Minibinder design against SoxA

The target is the L-cysteine S-thiosulfotransferase subunit SoxA from Burkholderiales: MKRRLLAALLLASAAVQADDDRRSGLQFMSPALQALQRDDAQNPAMLWVQDGEQLWRAPTGPGGKRCADCHGDAPRSMAGVAARYPAWDAARGGALNLAGRINACRQQHQQAAPLPTEHADLLALSAYLGLQSRGQPVSPPADAGLVALRKQGQVLWQQRLGQINLACLHCHNQRAGHGLGGVVIQQGHASGYPTYWLAWQGLGSLQRRLRGCVVGVRAEPWAADAPEWLALEAWLAQRAAGMPVETPAVRP

The starting design is a 63-residue minibinder: MSFFDSDSSDLDNDEEIEKNFEKFEKMVKKLKSLADEGNLEEMRKFLKGDDDLEDMIDFIFFF

The two are predicted to dock like this:
Amino acid sequence: MKRRLLAALLLASAAVQADDDRRSGLQFMSPALQALQRDDAQNPAMLWVQDGEQLWRAPTGPGGKRCADCHGDAPRSMAGVAARYPAWDAARGGALNLAGRINACRQQHQQAAPLPTEHADLLALSAYLGLQSRGQPVSPPADAGLVALRKQGQVLWQQRLGQINLACLHCHNQRAGHGLGGVVIQQGHASGYPTYWLAWQGLGSLQRRLRGCVVGVRAEPWAADAPEWLALEAWLAQRAAGMPVETPAVRP
Amino acid sequence: MSFFDSDSSDLDNDEEIEKNFEKFEKMVKKLKSLADEGNLEEMRKFLKGDDDLEDMIDFIFFF
């Protein structure tokens, strides 16, 4: 019992790890783009991060309240926070992504209008907060409502869409590493949003990227506030669970 | 066994999926060719709308 029990307990604690063949979108980029994303002095998204830092401290709304008035210095107060989004809000009875949380705080605590998904200030704040989680594992929360939302997102991920009649999984799960129109299909992990797109010279949200893919298979995109976008985002966070946050990422 | 091997690929018709990819690749090549020529009018005709054009440009150039 004595030594055998101890040996059995030690052997029973040995975890069987799944083979993790996940590769971030960065691993599919050219060496030059990889170097650009990794160099904060050269990464153009860092100008947006600087704007987000300024907005964090800027008076907003009629009362002049600042994000910093409630949260203090973001490097301390927001460490790891972006890695836990989408999150469940029990008082609202629903999930919010990080941008939705920012807008909820604007409305509730600053008496300011919510910003559209692609508004420069919302993207800049999201990138600034995302930086506070960079390198930390994507950490989907355990709330029961999020489990249900992720299942809805997974169904959407596997659903064939549009006149092309392909699902997200047909590219990102089954053809990652293959060519499409002269580019290499990546695995589709959402670990670096909002992402700086060199072609647009600016940040774009995950929802903007998802909308592009839905149109790409010739489907009518859902409305901007449709619940499908958040369901897919919640699924993508689970799909990337444990992968390091890369915000702010750069893409061609 | 890869992290992605649990998908529903066995339930799909592999021949149908491959045909859909061929259609997809032809469409992407056509749209990229029109965009490289600056031929936005032909892209709009192909896509049948302005909303589709902006989102399709996001797709074909951002990968």

In the starting complex, binder helix 2 lies across a nonpolar patch formed by target Ile164, Leu166 and Leu180. Binder helix 4 runs along the target helix carrying Gly212 to Gly216 and reaches Trp197 and Trp200. Target arginines 160, 175, 208, 211 and 218 ring the site and pair with acidic binder side chains. All structures and binding effects here are computed estimates that only experiments could confirm.

Each variant is made from the current lead, initially the starting design. Substituted residues always belong to the binder.

Variant 1 changes asparagine 20 to tryptophan and phenylalanine 59 to glutamine. Asn20 touches target Ile164 and Leu166 and hydrogen-bonds to the Asn165 backbone, while Phe59 lies on target Gly212, Cys213 and Gly216. Predicted affinity turns out far lower. The variant cannot be placed reliably on the target, so its contacts are unknown. Glycines leave a flat surface that suits an aromatic ring and probably suits glutamine poorly, though the bulky tryptophan may also contribute.

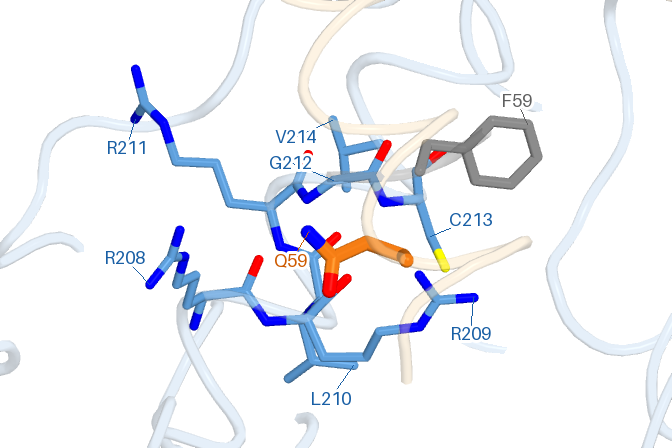
Phenylalanine 59 to glutamine near target Gly212 and Cys213, with the variant laid onto the earlier pose (old side chain gray, new one orange, target residues blue). These views use one predicted model apiece and draw its polar contacts as dashes; the text counts only contacts that most of the models share.

Variant 2 changes phenylalanine 21 to tryptophan and phenylalanine 24 to valine. Both rings touch target Leu166; Phe21 also meets Cys171 and Arg175, and Phe24 meets Ile164, Leu180 and Val217. The pair likely makes the binder neither tighter nor looser, and the lead stays. Trp21 leaves target Leu166 but reaches Leu180 and Ile185, while Val24 keeps only Ile164 and Leu166. The larger ring may cover some of what valine gives up.

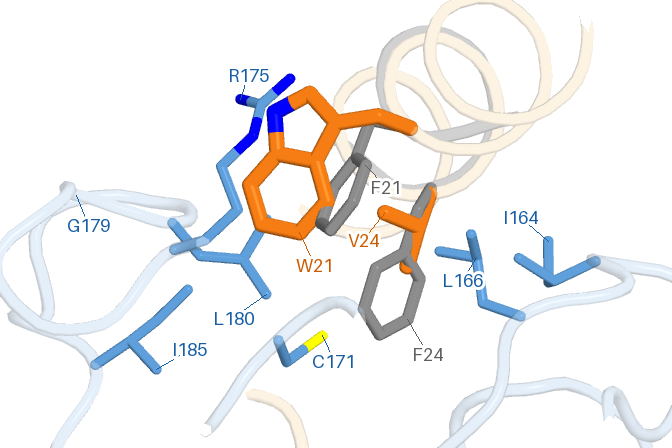
Phenylalanine 21 to tryptophan and phenylalanine 24 to valine, with target Ile164, Leu166, Leu180 and Ile185.

Variant 3 changes aspartate 7 to tyrosine and methionine 27 to isoleucine. Asp7 only grazes target Gln174, and Met27 rests on target Arg218. The variant is predicted to engage the target less strongly than the current lead. Tyr7 merely brushes target Gln154 and Gln158, Ile27 no longer reaches Arg218, and binder Lys23 and Lys32 lose hydrogen bonds to the target backbone. Methionine's reach may matter, but its effect is not isolated.

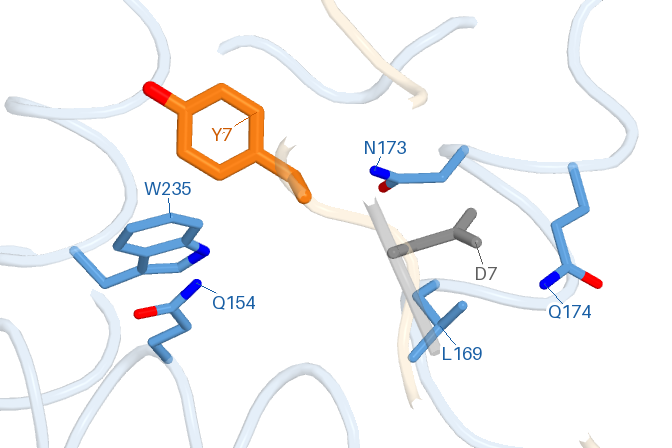
Aspartate 7 to tyrosine, with target Gln154, Asn173 and Gln174.

Variant 4 changes glutamate 16 to glutamine and lysine 32 to histidine. Glu16 forms a salt bridge with target Arg160, and Lys32 hydrogen-bonds to the target's Gly181 backbone. Swapped into the current lead, the pair impairs modelled binding. Neutral Gln16 hardly meets Arg160, and His32 touches Gly181 without the hydrogen bond. The lost charge pair is a plausible cause.

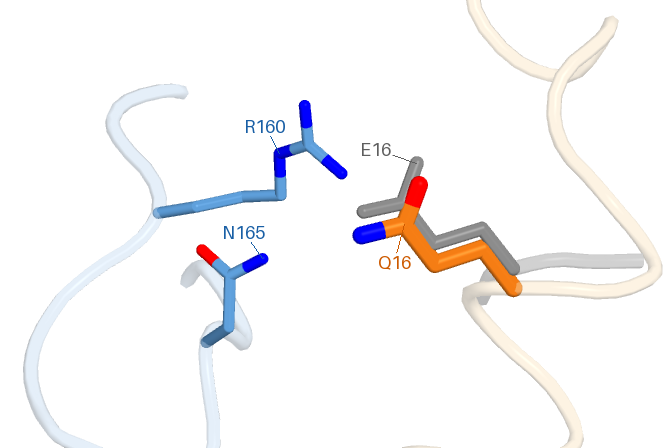
Glutamate 16 to glutamine, with target Arg160 and Asn165.

Variant 5 changes phenylalanine 24 to tryptophan and aspartate 58 to arginine. Phe24 sits on the nonpolar patch, while Asp58 hydrogen-bonds to target Trp200 and pairs with Arg208. The substitutions weaken predicted binding. Trp24 stays on the patch but loses target Val217. Arg58 lies against target Trp197 and Trp200 with its positive charge close to Arg208, so repulsion probably accounts for part of the loss.

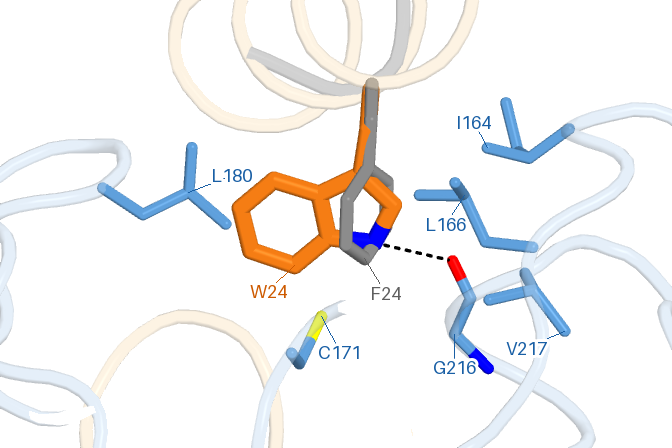
Phenylalanine 24 to tryptophan, with target Ile164, Leu166, Leu180 and Val217.

Variant 6 changes serine 8 to phenylalanine and phenylalanine 21 to tryptophan. Ser8 skims target Gln158 and Leu169; Phe21 touches target Leu166, Cys171 and Arg175. Predicted recognition of the target is about equal to that of the current lead, which stays. Phe8 settles on target Gln154, Gln158 and Leu169, and Trp21 again reaches Leu180 and Ile185. The added contact brings no evident benefit.

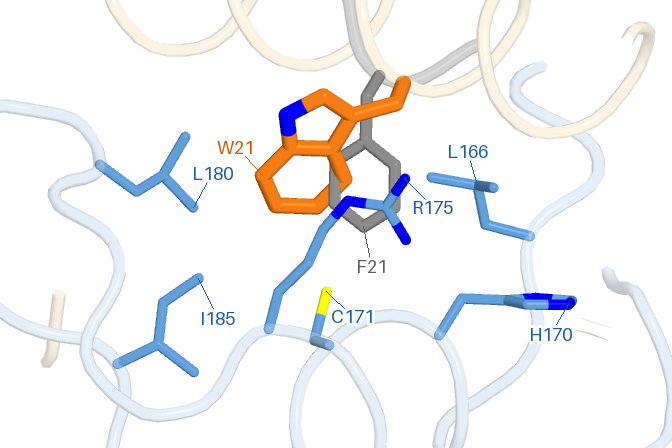
Phenylalanine 21 to tryptophan, with target Cys171, Arg175, Leu180 and Ile185.

Variant 7 changes isoleucine 17 to alanine and phenylalanine 21 to leucine. Ile17 touches target Arg160, Leu166 and His170, beside Phe21 on Leu166, Cys171 and Arg175. Computed affinity turns out essentially unchanged, and neither substitution is kept. Ala17 retains only target His170, and Leu21 loses Cys171. This part of helix 2 seems to accept nonpolar side chains of varied size.

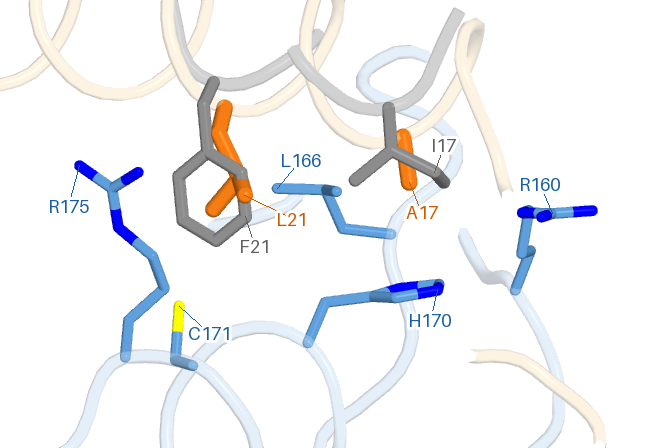
Isoleucine 17 to alanine and phenylalanine 21 to leucine, with target Leu166, His170 and Arg175.

Variant 8 changes glutamate 25 to asparagine and phenylalanine 61 to aspartate. Glu25 lies against target Leu180, and Phe61 makes only glancing contact with target Pro252. The pair likely makes the binder tighter, and this variant becomes the current lead. Asn25 keeps target Leu180 and adds a hydrogen bond to the Gly181 backbone, binder Phe21 gains Leu180, and Asp61 just brushes target Ala199 and Trp200. A neutral amide may suit this spot, or an extra acid may suit the arginine-rich site; the two effects are not separated.

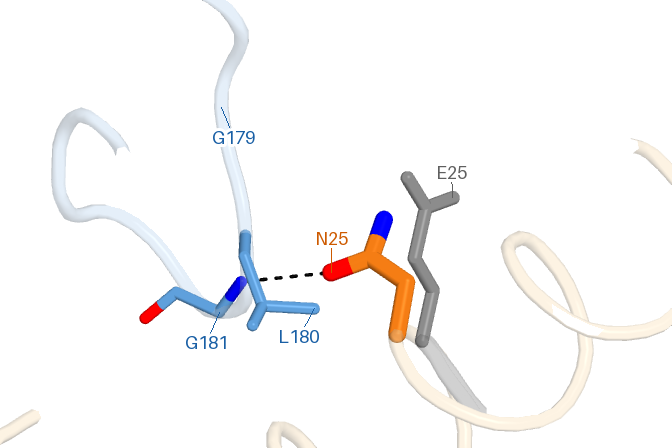
Glutamate 25 to asparagine, with target Gly179, Leu180 and Gly181.

Variant 9 changes phenylalanine 3 to alanine and phenylalanine 4 to leucine. In the current lead, Phe3 touches target Asp21, Arg22 and Arg239, and Phe4 touches Arg22, Asn173, Gln187 and His189. The variant is expected to engage the target about as strongly as the lead, which stays. Neither new residue holds a lasting contact, suggesting that the binder's N-terminal loop contributes little.

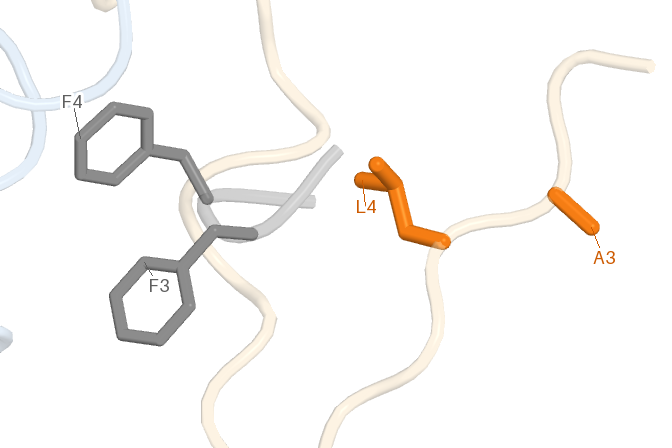
Phenylalanine 3 to alanine and phenylalanine 4 to leucine, with the old binder laid onto the new pose and no target residue close enough to draw.

Variant 10 changes phenylalanine 24 to tyrosine and methionine 56 to isoleucine. Phe24 covers the nonpolar patch plus target Gly216 and Val217, and Met56 rests on target Val215 and Gly216. Swapped in, the pair does not appreciably alter predicted binding and is not kept. Tyr24 holds target Ile164, Leu180 and Val217, while Ile56 has no stable contact. Methionine's packing here appears dispensable.

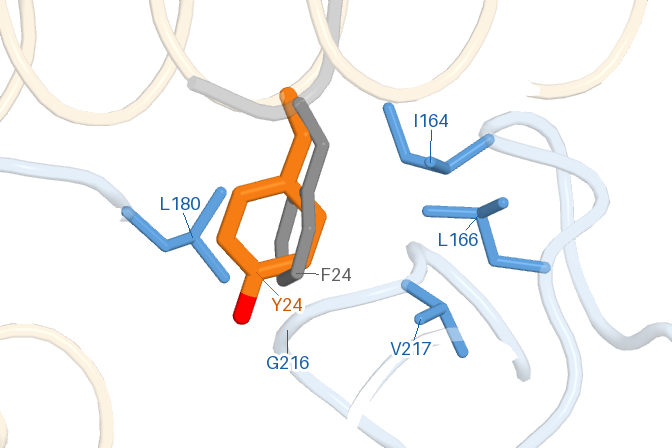
Phenylalanine 24 to tyrosine, with target Ile164, Leu180 and Val217.

Variant 11 changes phenylalanine 4 to threonine and asparagine 25 to tyrosine. Phe4 touches target Arg22, Asn173, Gln187 and His189, and Asn25 meets target Leu180 and Gly181. The substitutions have no clear effect on modelled binding, so the lead stays. Thr4 comes away from the target, while Tyr25 lies on Leu180 and hydrogen-bonds to the Gly179 and Leu180 backbone. One neutral hydrogen-bonding side chain can apparently stand in for another at 25.

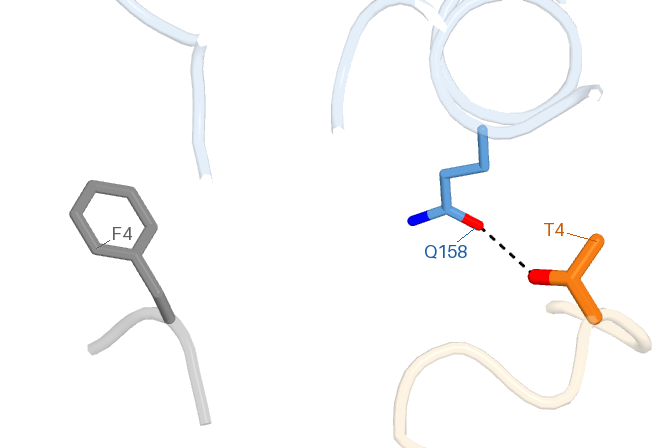
Phenylalanine 4 to threonine near target Gln158, with the old binder laid onto the new pose.

Variant 12 changes aspartate 12 to serine and phenylalanine 63 to isoleucine. Asp12 pairs with target Arg160 and hydrogen-bonds to His170; Phe63 touches target Leu180, Gly181 and Val183. Predicted recognition roughly equals that of the current lead, which stays. Ser12 loses its partners, and Ile63 keeps Leu180 and Val183. A new salt bridge from binder Asp7 to target Arg239 may offset the loss.

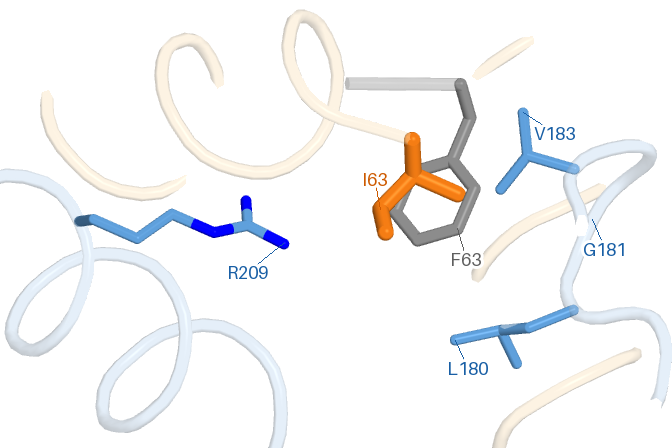
Phenylalanine 63 to isoleucine, with target Leu180, Gly181 and Val183.

Variant 13 changes aspartate 58 to glutamate and phenylalanine 63 to methionine. Asp58 touches target Trp200 and pairs with Arg208; Phe63 touches target Leu180, Gly181 and Val183. Predicted affinity turns out higher, and this variant becomes the current lead. Glu58 keeps its contacts and now also lies along Arg208, while Met63 touches only Leu180. Binder Lys32 regains its hydrogen bond to target Gly181. The longer acid may fit the arginine better, though methionine could share the credit.

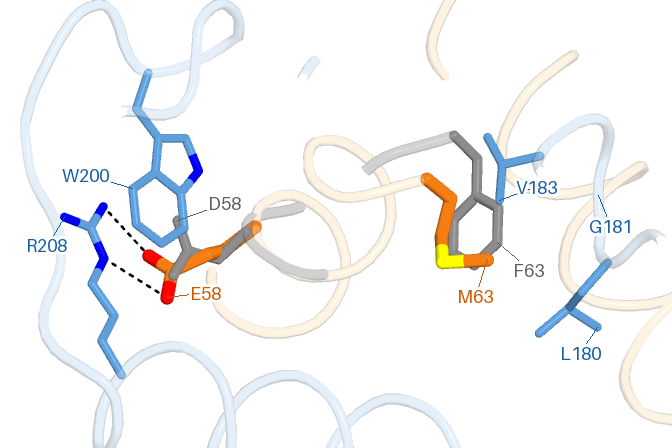
Aspartate 58 to glutamate and phenylalanine 63 to methionine, with target Leu180, Trp200 and Arg208.

Variant 14 changes phenylalanine 46 to leucine and aspartate 55 to lysine. Phe46 has no persistent target contact, while Asp55 pairs with target Arg211 and touches Val215. The pair likely makes the binder looser than the current lead. Leu46 grazes target Arg218, Lys55 keeps Val215 without the salt bridge, and binder Asp51 loses its own bridge to Arg218. Reversing a charge among these arginines is the likelier cause.

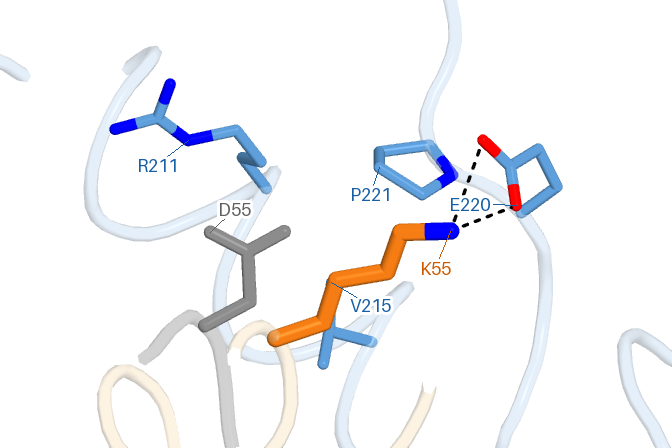
Aspartate 55 to lysine, with target Arg211 and Val215.

Variant 15 changes glutamate 16 to aspartate and phenylalanine 62 to valine. Glu16 pairs with target Arg160, and Phe62 touches target Trp197, Trp200, Arg209 and Gly212. The variant is predicted to engage the target about as strongly as the lead, which stays. Asp16 preserves the salt bridge, and Val62 still meets both tryptophans. Alongside variant 4, this suggests that charge matters more than length at 16.

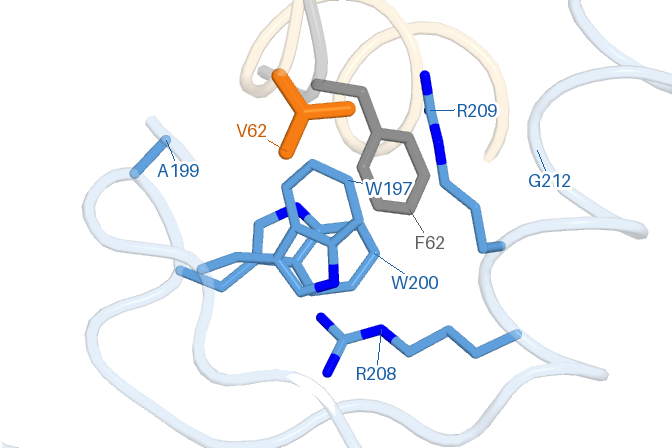
Phenylalanine 62 to valine, with target Trp197, Trp200, Arg209 and Gly212.

Variant 16 changes methionine 56 to tyrosine and methionine 63 to valine. Met56 touches target Val215, and Met63 touches target Leu180. Swapped into the current lead, the pair impairs computed binding. Tyr56 spreads over target Val215, Gly216 and Arg218 and hydrogen-bonds to the Gly216 backbone. Val63 trades Leu180 for Val183 and a backbone hydrogen bond with target Gly182. Binder Phe21 also loses Leu180, but the contacts give no clear explanation.

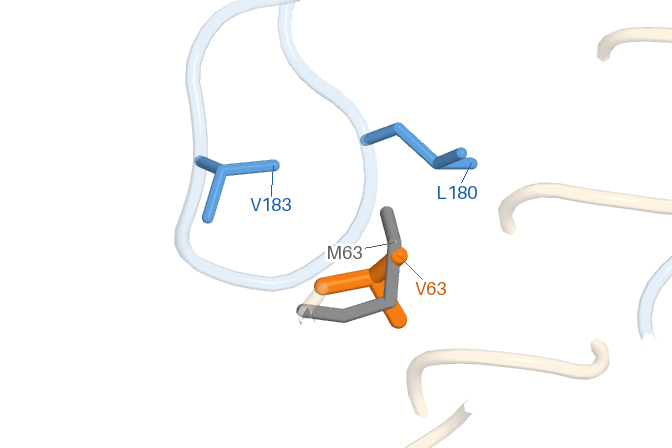
Methionine 63 to valine, with target Leu180 and Val183.

Variant 17 changes aspartate 55 to glutamate and methionine 56 to tyrosine. Both old residues touch target Val215, and Asp55 pairs with Arg211. The substitutions weaken predicted binding. Glu55 keeps both partners, Tyr56 makes the same contacts as in variant 16, and binder Phe21 again loses target Leu180. Tyrosine is the shared suspect, perhaps because its bulk shifts the neighboring helix, although it is never tested alone.

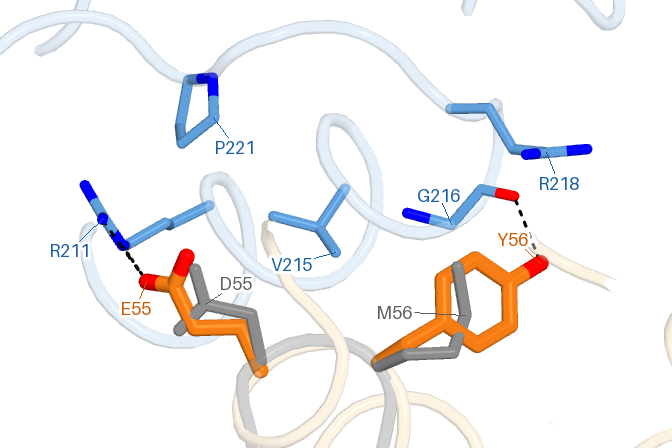
Aspartate 55 to glutamate and methionine 56 to tyrosine, with target Arg211, Val215, Gly216 and Arg218.

Variant 18 changes phenylalanine 24 to leucine and phenylalanine 59 to leucine. Phe24 spans the nonpolar patch and target Gly216 and Val217; Phe59 covers target Gly212, Cys213 and Gly216. Predicted recognition is far poorer than in the current lead. Leu24 keeps only the patch, and Leu59 loses Cys213. Since variant 2 tolerates valine at 24 and both large losses involve position 59, removal of that ring is the likelier cause.

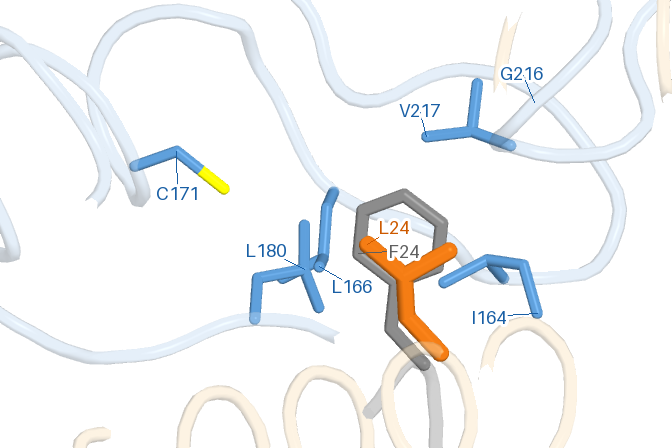
Phenylalanine 24 to leucine, with target Ile164, Leu166, Leu180 and Val217.

The best design overall is variant 13, which carries Asn25, Glu58, Asp61 and Met63. It is predicted to bind better than the starting design, with a confidently modelled interface: MSFFDSDSSDLDNDEEIEKNFEKFNKMVKKLKSLADEGNLEEMRKFLKGDDDLEDMIEFIDFM

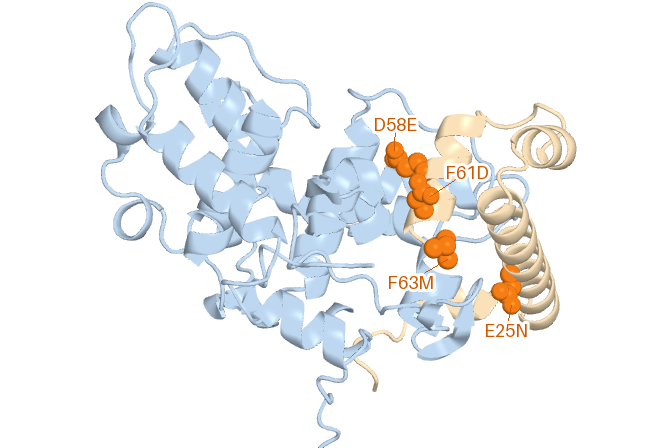
The final complex, target pale blue and binder pale orange, with side chains that differ from the start shown as orange spheres.

The predictions favor a nonpolar center ringed by acids. With the caveat that every substitution is tested in a pair, the strongest preference is for phenylalanine at binder position 59, flat against target Gly212, Cys213 and Gly216. Binder positions 21 and 24 suit largely nonpolar side chains over target Ile164, Leu166 and Leu180, with some freedom in size, as does 62 against target Trp197 and Trp200. Binder position 25 suits a neutral side chain that hydrogen-bonds to the target backbone around Leu180.

Around that center, the predictions favor acids at binder positions 16, 55 and 58, facing target Arg160, Arg211 and Arg208, with the best design using glutamate at 58. The rings at binder positions 3 and 4 appear expendable. The predictions argue against replacing Phe59, putting positive charge at 55 or 58, and placing tyrosine at 56, however much extra contact it makes.